# Design review: a minibinder against a Streptosporangium fragile beta-propeller domain-containing protein

Target sequence: DPHAFLYWAKTGTAVLPLTTRSDTEHAGGALVLKIDDFTITKTGTIAHPEFTFKQPRNTYSGPSSIVPDIRRSIVIGDSLWTVSDFGLKVSDMNTLADQAWIPFPETP

Starting binder sequence: QESLAEAFERLAGGSPAQLAVGVAAFALRVAQRAGLLSERDVREMERALRREGRRFAGPPSSPDELVRRAQRLLRLRRRRLRRRARAYRRRLQ

Folding the sequences together gives this model.
Amino acid sequence: DPHAFLYWAKTGTAVLPLTTRSDTEHAGGALVLKIDDFTITKTGTIAHPEFTFKQPRNTYSGPSSIVPDIRRSIVIGDSLWTVSDFGLKVSDMNTLADQAWIPFPETP
Amino acid sequence: QESLAEAFERLAGGSPAQLAVGVAAFALRVAQRAGLLSERDVREMERALRREGRRFAGPPSSPDELVRRAQRLLRLRRRRLRRRARAYRRRLQ
């Protein structure tokens, strides 16, 4: 999702969405990098909490749990806020230490 | 003008083995937007990165491997990148 890409020029921070997918796995997340003067360093990775589906309806054939894709990334203050279908995660922009996880209410 | 996300997808698309090419190219496009390289220089380097990236046989085993591959692609061309950046800066003065 192109909206999940972020480049924050003030700190040289780049957020690149990545997904690992197979027949039995869906693991979304983001790679966080520092980019400066033609060099790349890895700050780390971000993933939202694994979501386990309750009992899937007859039409669902995928895995029983997933790590959701990150749909949007934004910088607020010194924190990186990432959004998935299941909630908001707030991480320290420099260390990626968890600051908050705010799950969305279950949809009707 | 092509967004950073579009450039990444164009250069990494079609093969997980080519993700590192996309990451390296992303860094070059950042440099272009910062005024360090011309668009022409970046497109030339992107072609070179794609050729070098064909030596990767399969997808990277981890995000660390992905970053190491991207760093290697840029390291192999670091001297040329810096020379092109200096030349471009002189033209802008």

The target is a beta-propeller domain-containing protein from Streptosporangium fragile, and the sequence shown may be a single domain of it. The site lies mostly on strands, where target residues Y7, A14, L16, L18, L31, I35 and I40 form a largely hydrophobic surface. Target loops add the aromatic F5 and F38 and the acidic D37, while target K42 supplies a positive charge on a strand. The 93-residue binder meets this surface with helices 1, 2 and 4 and a loop.

All structures and shifts in binding described here come from computation, and none has been checked by experiment. Each candidate is compared with its parent, the best design up to that point. Substitutions are always in the binder, and residues belong to the binder unless identified as the target's.

## 1. L81H

With L81H, predicted affinity decreases sharply. In the parent, L81 on helix 4 rests against the ring of target F38, whereas the candidate has no reliably modelled binding position. Histidine is more polar than leucine and is probably a poorer partner in this hydrophobic contact.

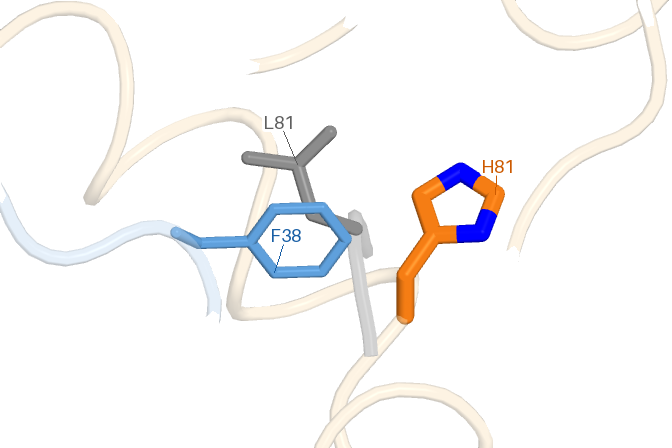
L81H beside target F38, with the old side chain in gray, the new one in orange and the target residue in blue. Dashes in these pictures mark polar contacts in a single prediction; only those that persist from model to model count as bonds in the text.

## 2. L66E/A70N/L81R

L66E/A70N/L81R brings a large decrease in predicted affinity. Along the parent's helix 4, L66 contacts target L18, A70 grazes target I40 and L81 meets target F38. The candidate cannot be placed with confidence. Each substitution puts a charged or polar group opposite a nonpolar one, where shedding water is likely to be costly, but their separate effects are unknown.

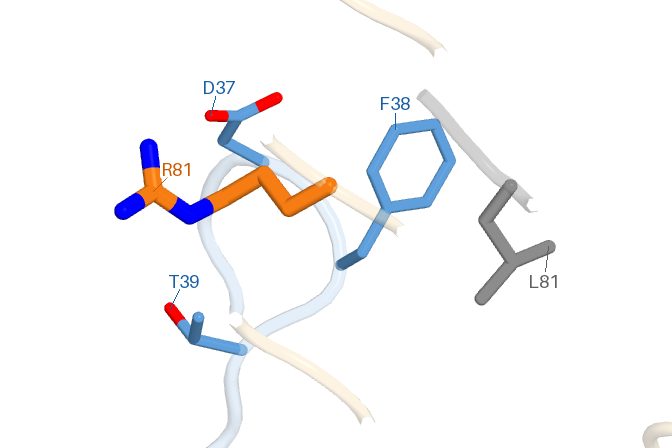
L81R overlaid on the parent's pose, with target D37, F38 and T39.

## 3. L36I/L81R/R82P

Predicted affinity decreases with L36I/L81R/R82P. The parent's loop residue L36 only brushes target F38, while L81 and R82 both lie against it and R82 forms a salt bridge with target D37. No dependable pose emerges for the candidate. Proline cannot make that salt bridge and may distort helix 4, and arginine at position 81 again introduces charge into a nonpolar contact.

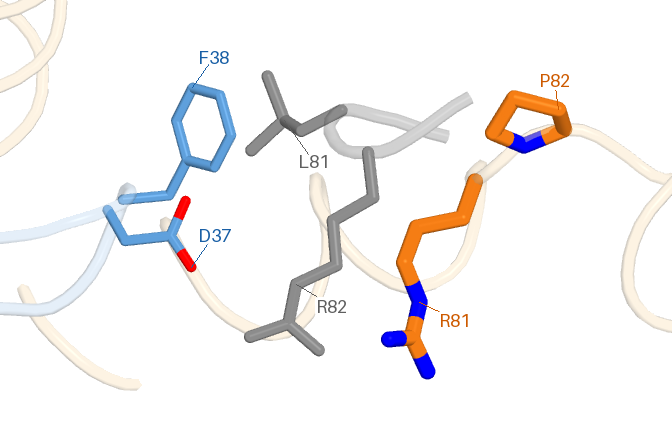
L81R and R82P superimposed on the parent's pose, near target D37 and F38.

## 4. L81I

L81I leaves predicted affinity essentially unchanged. Isoleucine contacts target F38 as leucine does, which suggests that hydrophobic character matters more here than where the side chain branches. The starting design remains the parent.

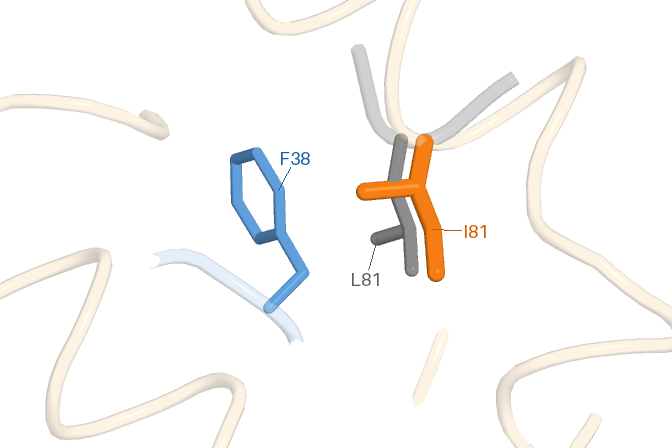
L81I next to target F38.

## 5. L4I/A27V/L81W

L4I/A27V/L81W increases predicted affinity greatly, and this candidate becomes the parent. On helix 2, V27 keeps alanine's contact with target I35 and exchanges target I40 for target F38. W81 stays on that same ring, and L28 and R78 join it. On helix 1, I4 loses leucine's contact with target Y7. Elsewhere, F8 replaces V23 against target L16, and V30 leaves target I35.

Fuller burial of target F38 by larger hydrophobic side chains is a plausible explanation, although this candidate alone cannot assign the gain to any one substitution.

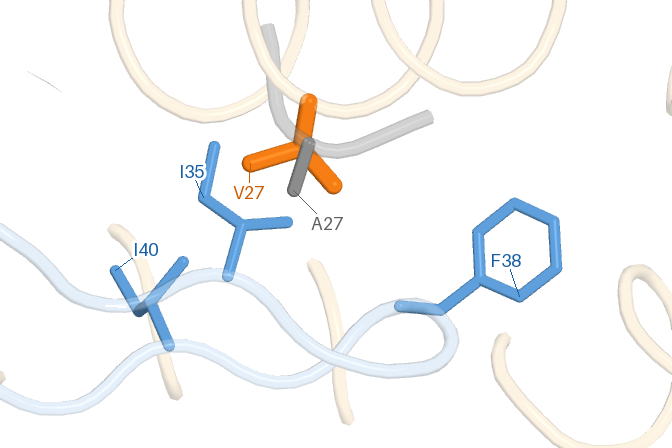
A27V among target I35, F38 and I40.

## 6. L37R

Predicted affinity decreases steeply with L37R. The parent's loop leucine sits against target F38, but arginine finds no lasting partner, even with the acidic target D37 nearby. V27 also loses target F38, and R82 no longer packs against target D37. This loop position appears to need a nonpolar side chain to help cover the ring.

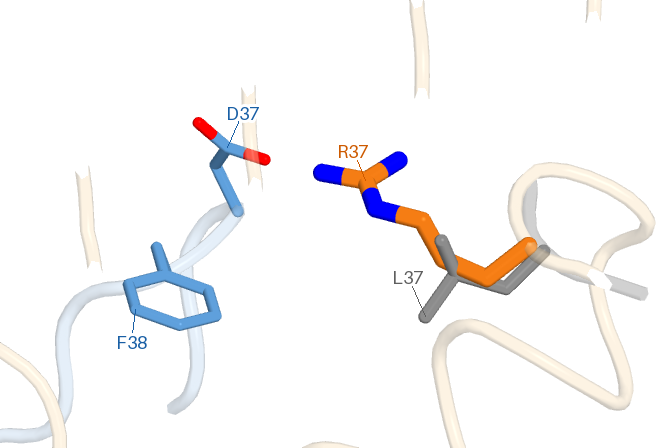
L37R with target D37 and F38.

## 7. R82F

R82F causes a large decrease in predicted affinity. The parent's arginine lies against target D37 and F38, forming both a salt bridge and a backbone hydrogen bond with the aspartate. Phenylalanine preserves the packing but can make neither polar interaction, and R78 also slips off target F38. In this parent, nonpolar contact seems unable to replace what the arginine's charged tip provides.

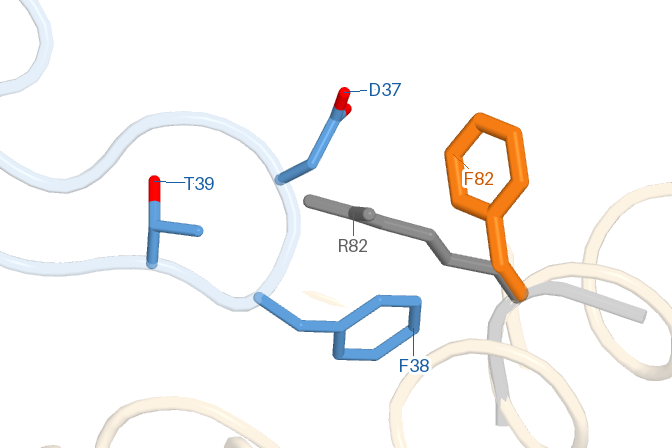
R82F alongside target D37, F38 and T39.

## 8. Q71L/L74T/R82Y

For Q71L/L74T/R82Y, predicted affinity decreases strongly. In the parent, Q71 and L74 both contact target I40, and Q71 also hydrogen-bonds to its backbone. The candidate's placement is uncertain, so any explanation rests on chemistry. Leucine cannot form that side-chain hydrogen bond, threonine offers less hydrophobic surface, and tyrosine lacks the charge that pairs R82 with target D37.

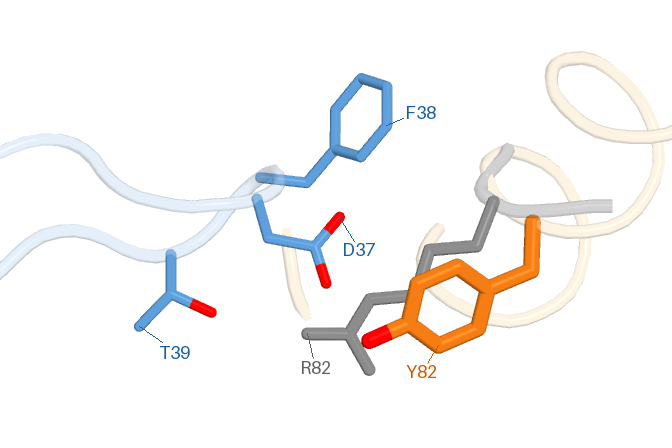
R82Y laid over the parent's pose, with target D37, F38 and T39.

## 9. V30I/R78A/R82L

A large decrease in predicted affinity follows V30I/R78A/R82L. I30 still meets target Y7, but A78 loses arginine's contact with target F38. L82 keeps that ring while giving up every interaction with target D37. New contacts appear, from V27 to target I40 and from Q71 to target T39 and the backbone of target F38, yet they apparently do not compensate. The result is consistent with R82F, without isolating position 82.

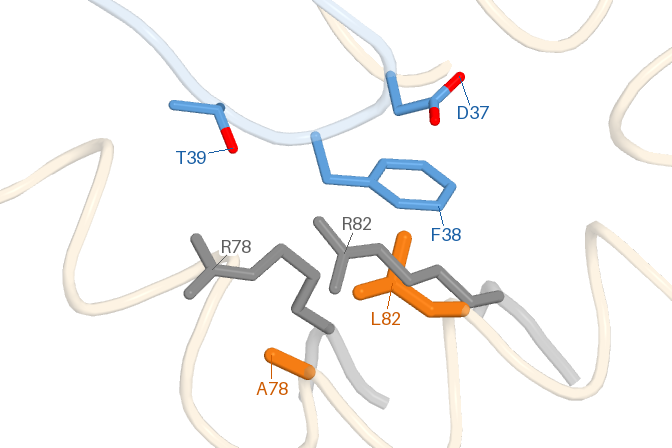
R82L and R78A opposite target D37, F38 and T39.

## 10. I4L

I4L increases predicted affinity and is carried forward, giving a parent that differs from the start by A27V/L81W. The restored leucine makes only a glancing contact with target Y7, where isoleucine has no stable one, and V27 loses target F38. These small shifts do not readily explain the gain. The result does suggest that candidate 5 improves in spite of L4I.

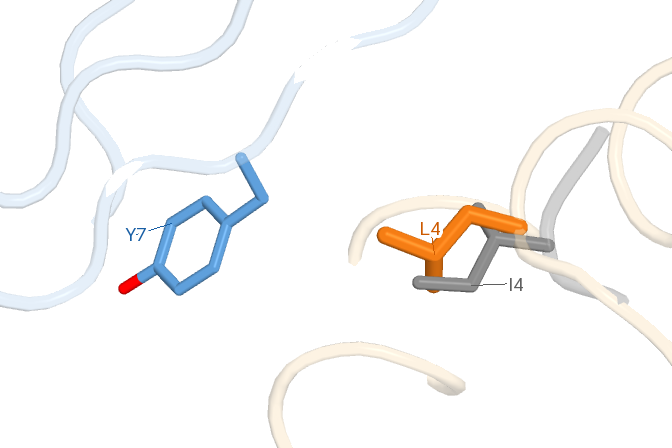
I4L near target Y7.

## 11. A5L/F26N/A85G

Predicted affinity decreases greatly with A5L/F26N/A85G. The parent's F26 sits among target F5, A14, L16 and I35, while A5 contacts target P2 and F5, and A85 touches target F38. No convincing complex is modelled for the candidate. Asparagine would fill the hydrophobic patch poorly, leucine may crowd position 5, and glycine may loosen helix 4. Any of these could contribute.

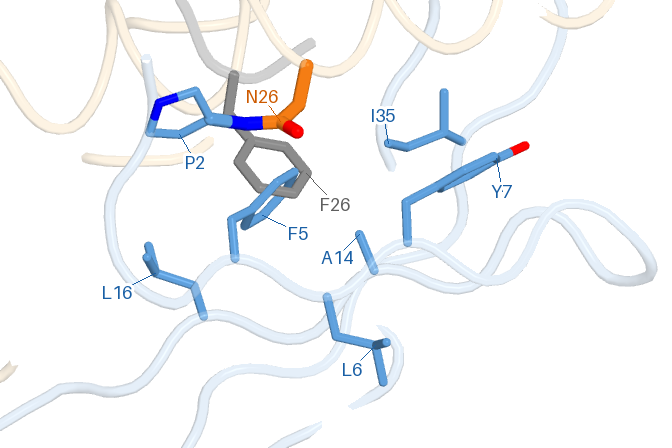
F26N and the surrounding target residues, including F5, A14, L16 and I35.

## 12. D64Q/Q71A/A85V

D64Q/Q71A/A85V sharply decreases predicted affinity. The substitutions remove the charge that pairs D64 with target K42 and the amide that links Q71 to the backbone of target I40. They also put a bulkier, less helix-friendly residue where A85 meets target F38. Loss of polar anchoring is a reasonable guess, but there is no trustworthy pose to check it against.

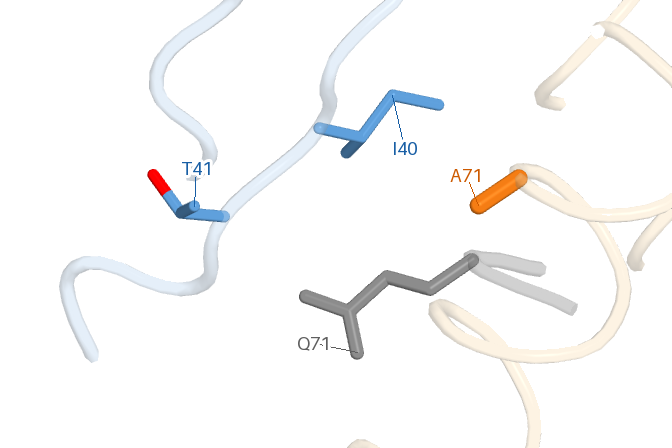
Q71A beside target I40 and T41.

## 13. L28I

With L28I, predicted affinity stays about level, and the parent is retained. Isoleucine loses leucine's contact with target F38, as does A85, and R82 gives up its packing and backbone hydrogen bond with target D37. The contacts do not explain the neutral outcome, though it suggests that some interactions around this target loop are dispensable.

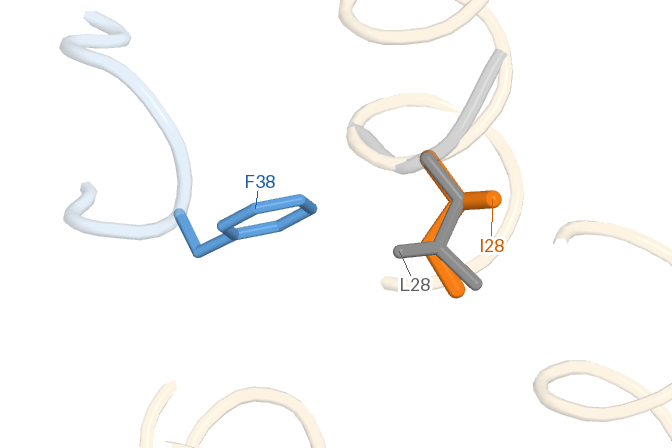
L28I with target F38.

## 14. R77H/R78N/W81L

Predicted affinity increases with R77H/R78N/W81L, and all three substitutions pass into the new parent. Position 77 has no persistent target contact before or after. N78 gives up arginine's packing against target F38 and its hydrogen bond to target T39, while L81 keeps tryptophan's contact with the ring. V27 gains target I40 and L36 gains target D37, but R82 is left only skimming the target.

The contacts offer no clear reason for the gain. Smaller side chains may let the binder settle differently, or removing neighboring arginines may ease repulsion within helix 4. Tryptophan is evidently not required at position 81.

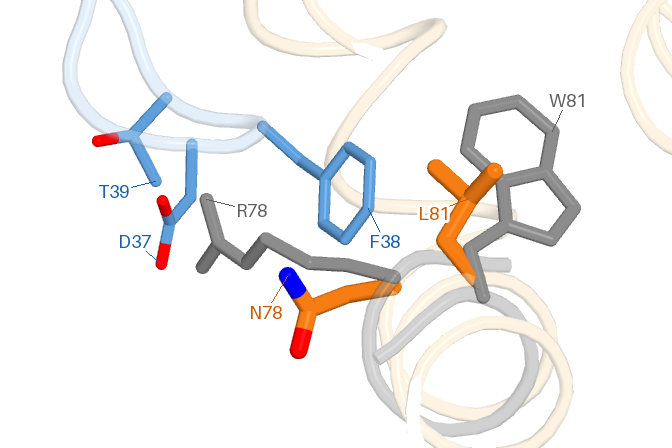
R78N and W81L facing target D37, F38 and T39.

## 15. L36I/L37K/A85L

L36I/L37K/A85L decreases predicted affinity. Position 36 switches from target D37 to target F38, and K37 keeps leucine's contact with the ring while bringing a charge close to it. L85 loses the contact that alanine makes there, L81 also leaves the ring, and V30 leaves target I35. Added bulk at position 85 or the altered loop may disturb the fit around target F38.

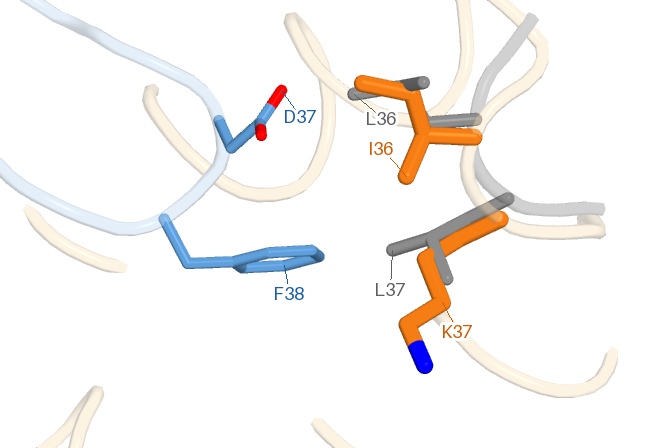
L36I and L37K next to target D37 and F38.

## 16. V30I

On its own, V30I produces a decrease in predicted affinity. Valine contacts both target Y7 and target I35, whereas isoleucine retains only the tyrosine. V27 picks up target F38, and L36 loses target D37. Since the larger residue keeps less of the packing, the space here probably suits valine's compact shape.

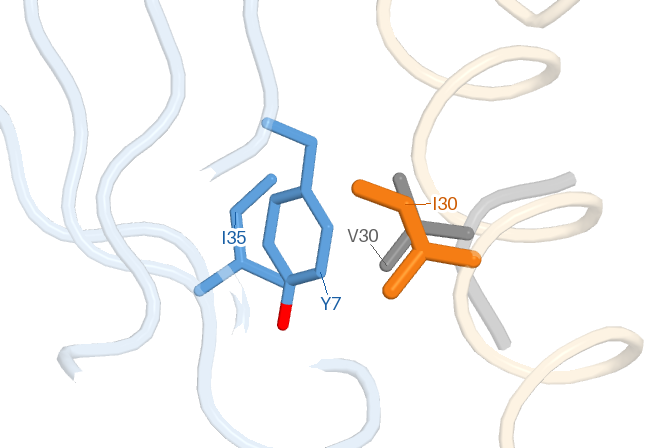
V30I with target Y7 and I35.

## 17. F8D/D64K/R82Q

F8D/D64K/R82Q leads to a steep decrease in predicted affinity, and the binder shifts on the target. F8's packing against target F5 and L16 gives way to a marginal contact between D8 and target P17. K64 loses the salt bridge to target K42, and Q82 rests on target F38. A5 leaves target P2 and F5, and V30 leaves target I35, while L11, V27 and V67 gain target F5, F38 and T43, respectively. Charge on a hydrophobic patch and repulsion between lysines are both plausible causes.

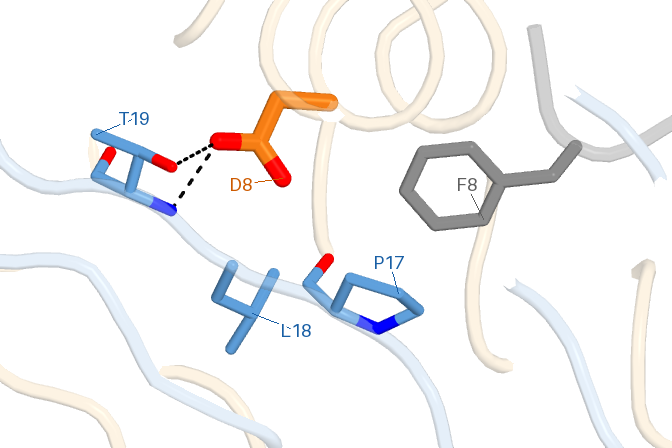
F8D with target P17, L18 and T19, the parent binder overlaid on the candidate's pose.

## 18. L36I/L81Y/R82I

Predicted affinity decreases for L36I/L81Y/R82I. I36 has only a faint hold on the target loop, and Y81 loses leucine's contact with target F38, although I82 now meets that ring. L4 gains target Y7, while V27 loses target I40. The loss at position 81 may matter, given its sensitivity to histidine, but the substitutions are not separated here.

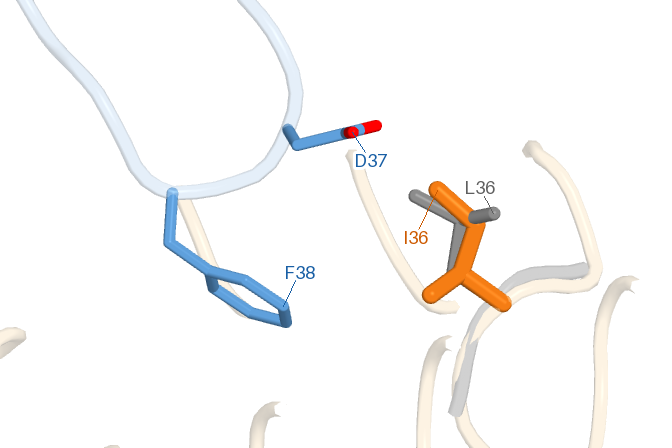
L36I near target D37 and F38.

## 19. D64A

D64A decreases predicted affinity. Alanine loses both the salt bridge and the packing that aspartate makes with target K42. V67 also moves from that lysine to target T43, and V27 gains target F38. As a lone substitution, this is the most direct evidence that the charge pair helps hold this end of helix 4 in place.

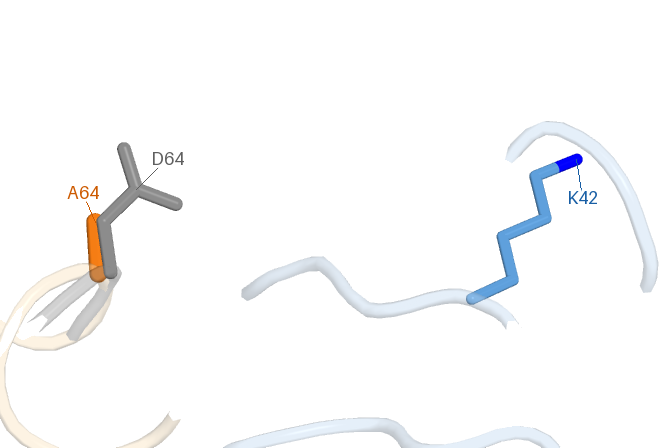
D64A opposite target K42.

## The final design and what the target favors

Candidate 14 is the best design overall, with a large increase in predicted affinity over the start and a confidently modelled interface. Positions 4 and 81 have returned to leucine, so its net substitutions are A27V/R77H/R78N. Of these, only V27 contacts the target steadily, and none is tested alone.

Final binder sequence: QESLAEAFERLAGGSPAQLAVGVAAFVLRVAQRAGLLSERDVREMERALRREGRRFAGPPSSPDELVRRAQRLLRLHNRRLRRRARAYRRRLQ

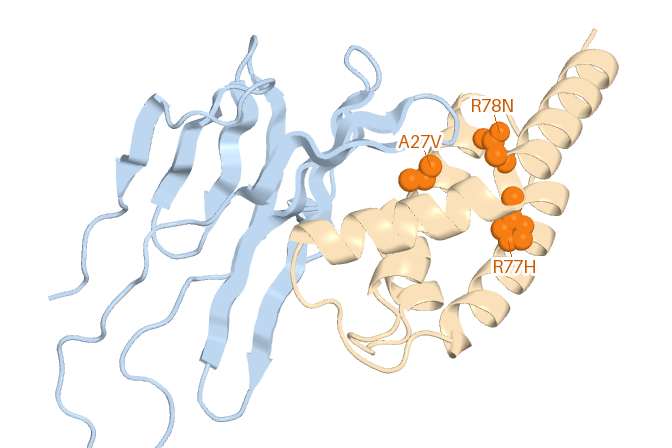
The whole final complex, with the target in pale blue, the binder in pale orange and side chains that differ from the start as orange spheres.

The predictions favor a closely fitted hydrophobic face. Aromatic F8 and F26 cover target F5 and L16, while compact V27 and V30 meet target I35 and reach target I40 and Y7, respectively. L66, V67 and L74 extend the face over target L18, L31 and I40. Target F38 is best served by nonpolar neighbors: small A31 and A85, leucine at position 37, and leucine or isoleucine at position 81.

Among polar contacts, the predictions favor an acidic residue at position 64 opposite target K42. They also support keeping Q71 against the backbone of target I40, although this evidence, like that for F8, F26 and A85, comes from combined substitutions. Arginine remains the safest choice at position 82, even though its contacts with target D37 fade in the final design. The choices to avoid are charged or strongly polar side chains on the hydrophobic face, especially at positions 37 and 81, extra bulk at position 30, and loss of the negative charge at position 64.